Target, a CYTH domain-containing protein from Marispirochaeta: MSMEIEIKAWVDDPPLIEERLREKFGDALPVSKDDVYYETDGRFPGLNTLRLRKSGAKWILTYKDKSLEDGTEINREHETVVEEFEVIDELLRRFGCRKFLEKKKRGLLFSHEDLVIELVHVESLGTFLEIEKVLPVDTLELAGIEAAKKEILAVFDAVGIGRDRIEGRYYSDMLLDL

Starting design, a 69-residue minibinder: SLEEDFARLKAQFEAILADPNYSDIKFYAFAKGAMDFFDQQSDPDDPEYRELEARIRQRMREAVERARQ

The site is a surface of strands and loops that mixes hydrophobic side chains with charges. The binder's helix 2 lies across it, while helix 1 reaches target Asp27, Leu29 and Pro30, and helix 3 reaches target Lys58 and Pro136. All structures here are computed, so every effect on binding is a prediction rather than a measurement. Each trial edits the parent, the best design so far.

## Trial 1: all three helices

What does Asp5Glu + Gln40Asn + Glu53Met do? The set is predicted to destabilize the complex. In the parent, Asp5 rests on target Leu29 and Pro30, Gln40 hydrogen-bonds to the Pro30 backbone, and Glu53 pairs with target Lys58. Methionine cannot keep that salt bridge, but the variant has no reliable placement, and no single edit can be blamed.

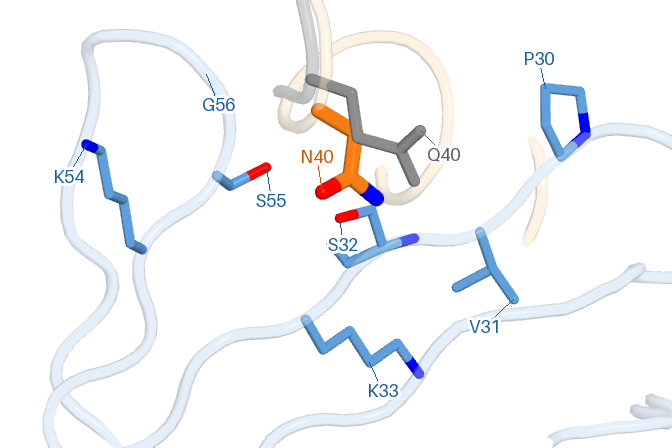
Gln40Asn near target Pro30, Val31 and Ser32, with the old side chain gray, the new one orange and target residues blue. Here and below, any dashes link polar atoms that lie close in one sampled model; some don't hold up in repeat predictions, and the text doesn't count them.

## Trial 2: position 25

How does Ile25Ser fare in helix 2? It is predicted to stabilize the complex. Ile25 lies against target Asp114 and Leu135, whereas serine keeps only Asp114. Binder Tyr28 also leaves Leu135, and binder Ala29 gains target Leu115. A small polar side chain may suit the acidic neighbor and let the helix settle differently. This variant becomes the parent.

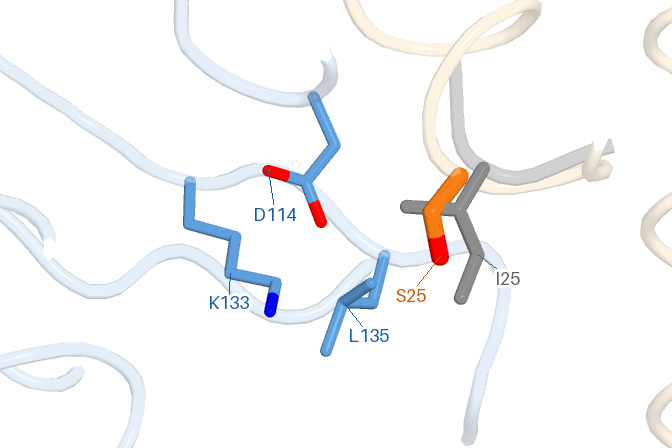
Ile25Ser beside target Asp114, Lys133 and Leu135.

## Trial 3: position 34

What follows from Ala34Gly in helix 2? The predicted result is a much less stable complex. Ala34 has no consistent target contact and the variant finds no dependable fit, so contacts offer no explanation. Glycine's flexibility may weaken the helix in this parent.

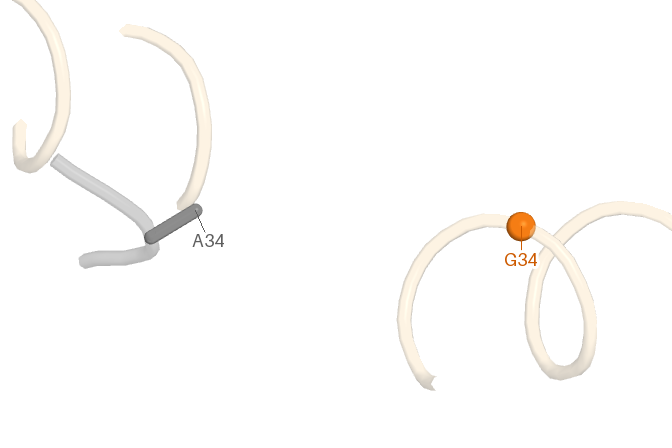
Ala34Gly overlaid on the parent's pose, with no target residue close enough to draw.

## Trial 4: position 29

What happens with Ala29Tyr? It is predicted to destabilize the complex sharply. Ala29, on helix 2, sits against target Asp114 and Leu115. A spot that a methyl group already reaches probably lacks room for an aromatic ring, although the variant's position is too uncertain to show a clash.

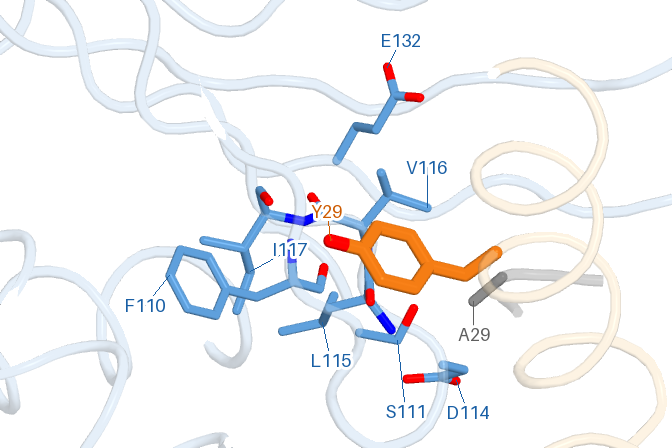
Ala29Tyr overlaid on the parent's pose, by target Asp114, Leu115 and Val116.

## Trial 5: positions 12, 28 and 57

How does the complex respond to Gln12Glu + Tyr28Phe + Arg57Lys? Strong destabilization is predicted. In the parent, Gln12 grazes target Asp27, Tyr28 covers target Ser2, Val134 and Pro136, and Arg57 sits near the like-charged target Lys58. The edits add a negative charge, remove a hydroxyl and shorten a basic side chain. With no trustworthy model of the variant, their effects cannot be separated.

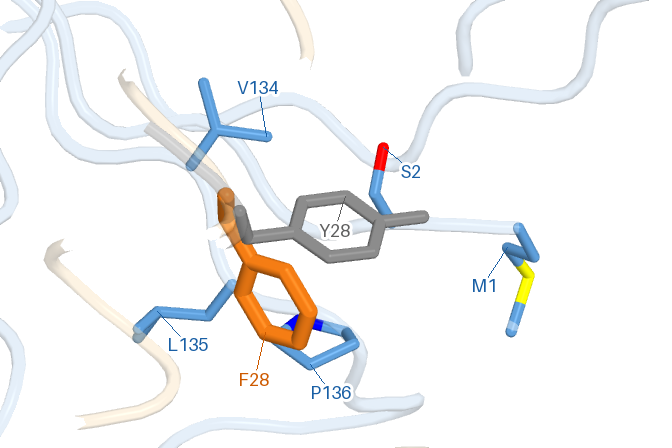
Tyr28Phe overlaid on the parent's pose, near target Ser2, Val134 and Pro136.

## Trial 6: positions 9, 42 and 64

What about Leu9Ala + Ser42Ala + Val64Ile? Together they are predicted to destabilize the complex greatly. Leu9 in helix 1 and Ser42 in the loop only brush target Leu29 and Ala57, respectively, while Val64 in helix 3 leans on target Pro136. Trimming leucine might loosen the binder's core and isoleucine might crowd the proline, but the variant's placement is unresolved and neither idea is isolated.

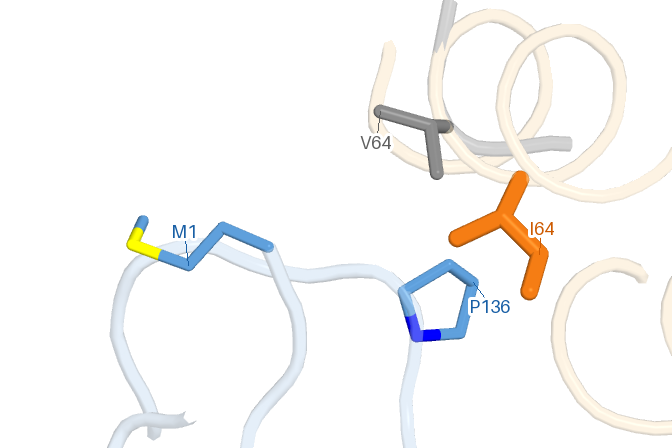
Val64Ile overlaid on the parent's pose, beside target Met1 and Pro136.

## Trial 7: position 12

What does Gln12Glu do alone? Predicted stability is essentially unchanged. The faint contact with target Asp27 disappears, suggesting that it matters little. The loss in trial 5 therefore probably involves Tyr28Phe, Arg57Lys or the combination. The parent stays.

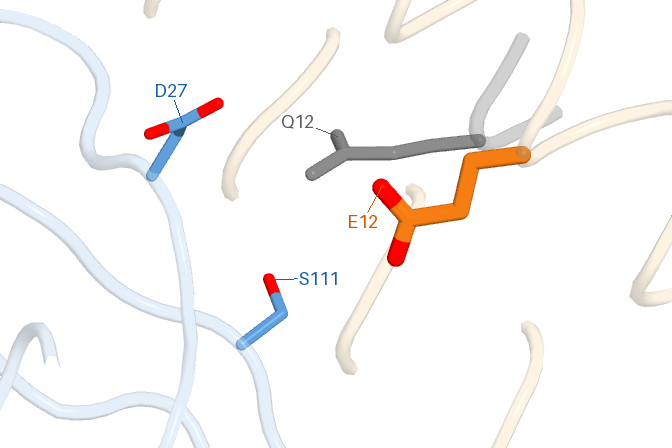
Gln12Glu near target Asp27 and Ser111.

## Trial 8: position 42

How does Ser42Leu fare? It is predicted to destabilize the complex severely. Serine only skims target Ala57, and the variant has no clear docking position, so contacts leave the loss unexplained. The binder's loop may rely on serine's hydroxyl for its shape, which would also fit the Ser42Ala variant in trial 6.

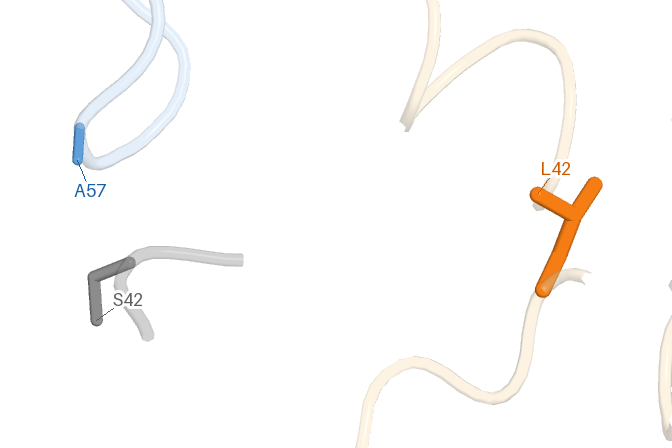
Ser42Leu overlaid on the parent's pose, next to target Ala57.

## Trial 9: positions 28, 36 and 67

What comes of Tyr28Trp + Asp36Glu + Ala67Asn? The set is predicted to leave stability about level. Trp28 covers the same target residues as tyrosine. The longer Glu36 keeps the salt bridge to target Lys33, adds a hydrogen bond to Ser55 and touches Leu109, but remains near the like-charged Glu118. Asn67 adds target Pro136 to alanine's contact with Val137.

Elsewhere, binder Asp39 gains a backbone hydrogen bond to target Ala57 but leaves Ile60, and binder Lys32 loses its salt bridge to target Glu77. Gains and losses may cancel, and the edits are not kept.

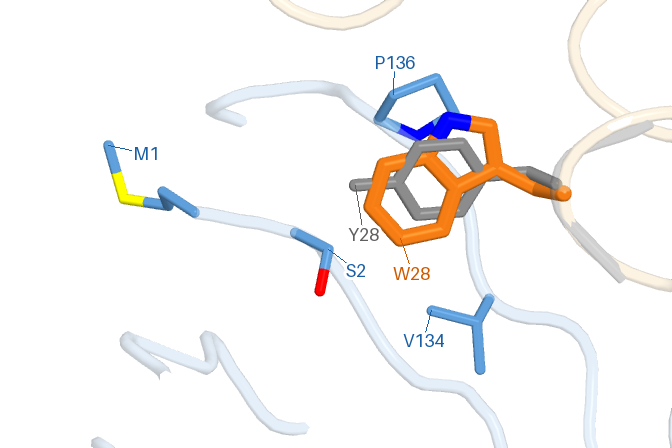
Tyr28Trp against target Ser2, Val134 and Pro136.

## Trial 10: positions 29, 39 and 57

What is the effect of Ala29Gln + Asp39Asn + Arg57His? A large destabilization is predicted. Glutamine adds bulk where Ala29 meets target Asp114 and Leu115, asparagine removes the charge that pairs Asp39 with target Lys58, and histidine replaces the arginine near that lysine. Crowding at 29 would agree with trial 4, but the variant cannot be placed reliably and the cause remains open.

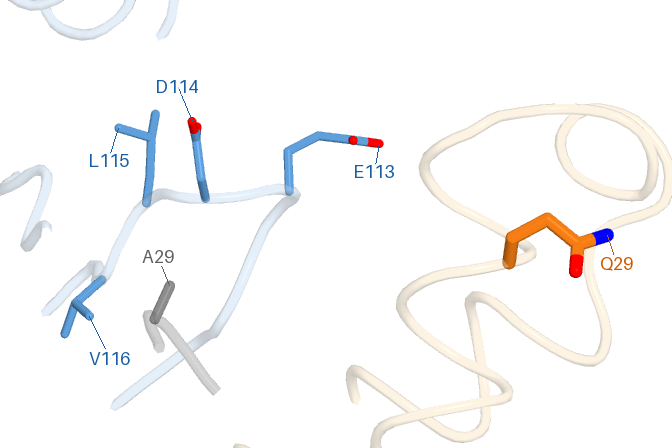
Ala29Gln overlaid on the parent's pose, by target Glu113, Asp114 and Leu115.

## Trial 11: position 30

How does Phe30Met change things? The edit is predicted to destabilize the complex. Phe30 makes only glancing contact with target Ser111, and methionine's contacts are uncertain. The rigid ring may help brace helix 2 in a way that a flexible chain cannot.

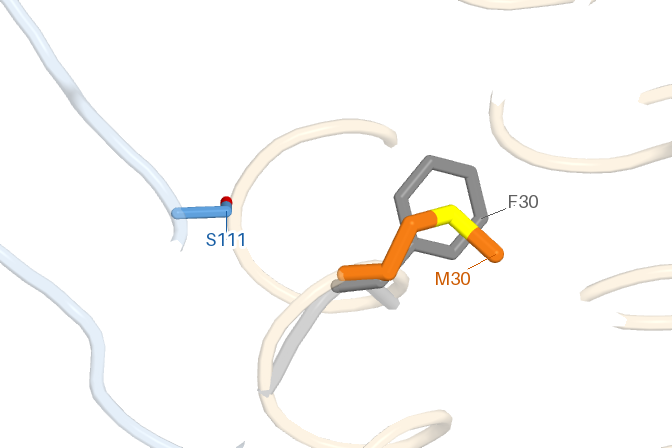
Phe30Met near target Ser111.

## Trial 12: position 26

What does Lys26Asp do? The complex is predicted to be far less stable. Lys26, on helix 2, lies along target Glu113 and Asp114 and forms a salt bridge with Glu113. The variant has no settled pose, but the likely cause is that attraction to this acidic loop becomes repulsion.

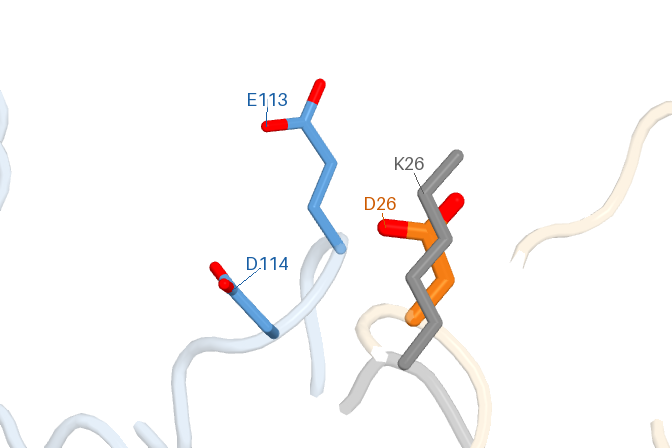
Lys26Asp beside target Glu113 and Asp114.

## Trial 13: position 40

How does Gln40Leu compare? It is predicted neither to stabilize nor to destabilize the complex appreciably. In this parent, Gln40 touches target Val31 and Ser32 and hydrogen-bonds to the Ser32 backbone. Leucine instead nestles against Pro30 and Ser32, while binder Asp39 loses target Ile60. Hydrophobic packing may offset the lost bond. The parent is retained.

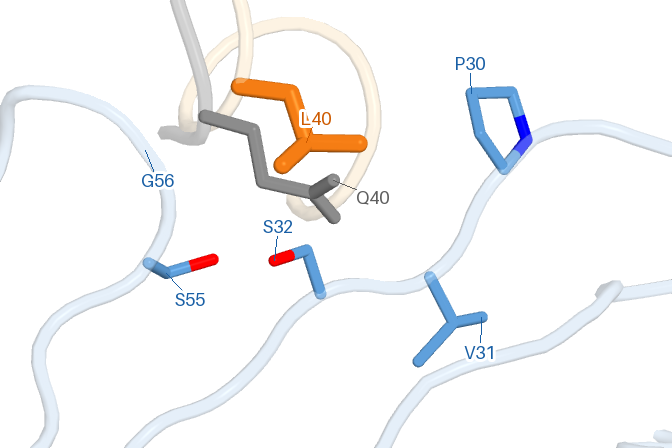
Gln40Leu near target Pro30, Val31 and Ser32.

## Trial 14: position 5

What happens with Asp5Glu by itself? Destabilization is predicted. Asp5 rests on target Leu29, and the longer acid may fit that hydrophobic surface less well, though no firm pose confirms this. The edit could also have contributed to the loss in trial 1.

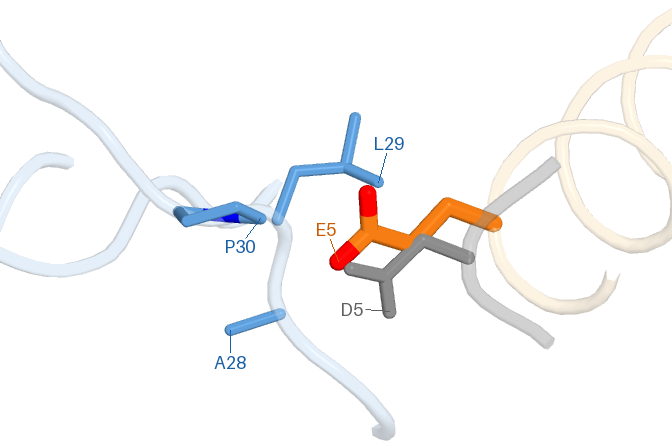
Asp5Glu beside target Ala28, Leu29 and Pro30.

## Trial 15: positions 16, 34 and 39

What results from Ile16Met + Ala34Gly + Asp39Leu? The combination is predicted to stabilize the complex greatly, and it is kept. Position 16 has no lasting target contact before or after, and Gly34 just reaches target Leu109. Leu39 gives up aspartate's salt bridge to target Lys58 and contact with Ile60, and lies against Ser55.

Binder Asp36 switches its salt bridge from target Lys33 to Arg53. Binder Leu9 and Phe30 now sit firmly on target Leu29 and Ser111, while binder Ser25 and Ala29 release target Asp114 and Leu115. These shifts suggest that helix 2 reseats. No edit can take sole credit, and since Ala34Gly alone is strongly unfavorable, its effect appears to depend on its partners.

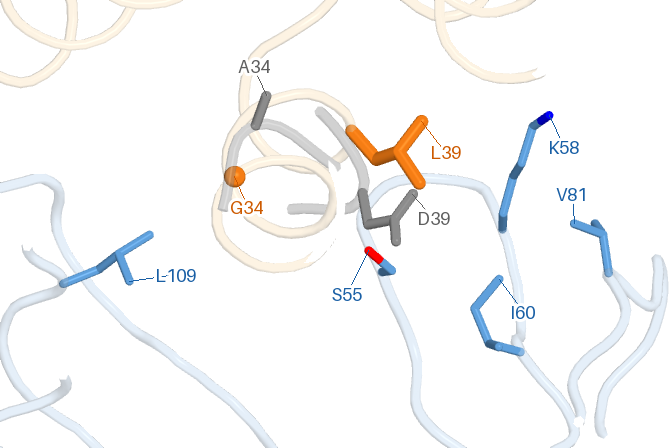
Asp39Leu and Ala34Gly with target Ser55, Lys58, Ile60, Val81 and Leu109.

## What the target favors

The best design overall carries Ile16Met + Ile25Ser + Ala34Gly + Asp39Leu, and its confidently modeled complex is predicted to be far more stable than the starting one.

Final sequence: SLEEDFARLKAQFEAMLADPNYSDSKFYAFAKGGMDFFLQQSDPDDPEYRELEARIRQRMREAVERARQ

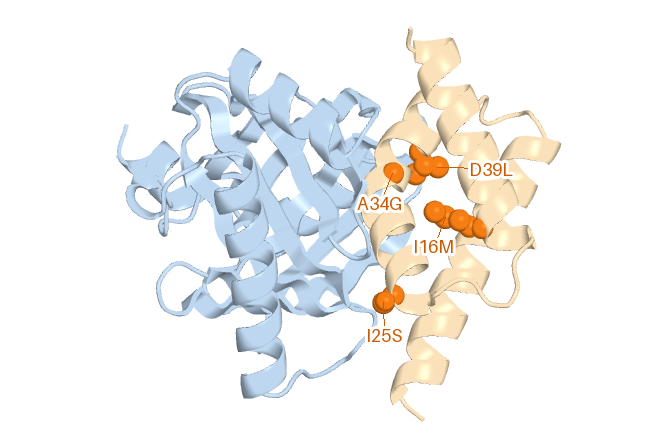
The final complex, with the target pale blue, the binder pale orange and side chains that differ from the start as orange spheres.

The predictions favor a helix 2 that matches the target's charges: Lys26 with target Glu113, Lys32 with Glu77 and Glu79, and Asp36 with Arg53. On the flanking helices, binder Arg8, Glu53 and Arg68 pair with target Asp27, Lys58 and Asp138. Of these pairings, only Lys26 is tested alone.

For packing, the models favor an aromatic at binder position 28 over target Val134 and Pro136, with tyrosine also hydrogen-bonding to the Met1 backbone. Binder Phe30 meets target Ser111, Leu9 and Phe37 meet Leu29, and Val64 meets Pro136. Small side chains are preferred at 25, 29 and 42, while 40 accepts glutamine or leucine. Met16, Gly34 and Leu39 are supported only as a set.

The predictions argue against bulk at 29, an acid at 26, glutamate at 5, methionine at 30, leucine at 42, and glycine at 34 on its own.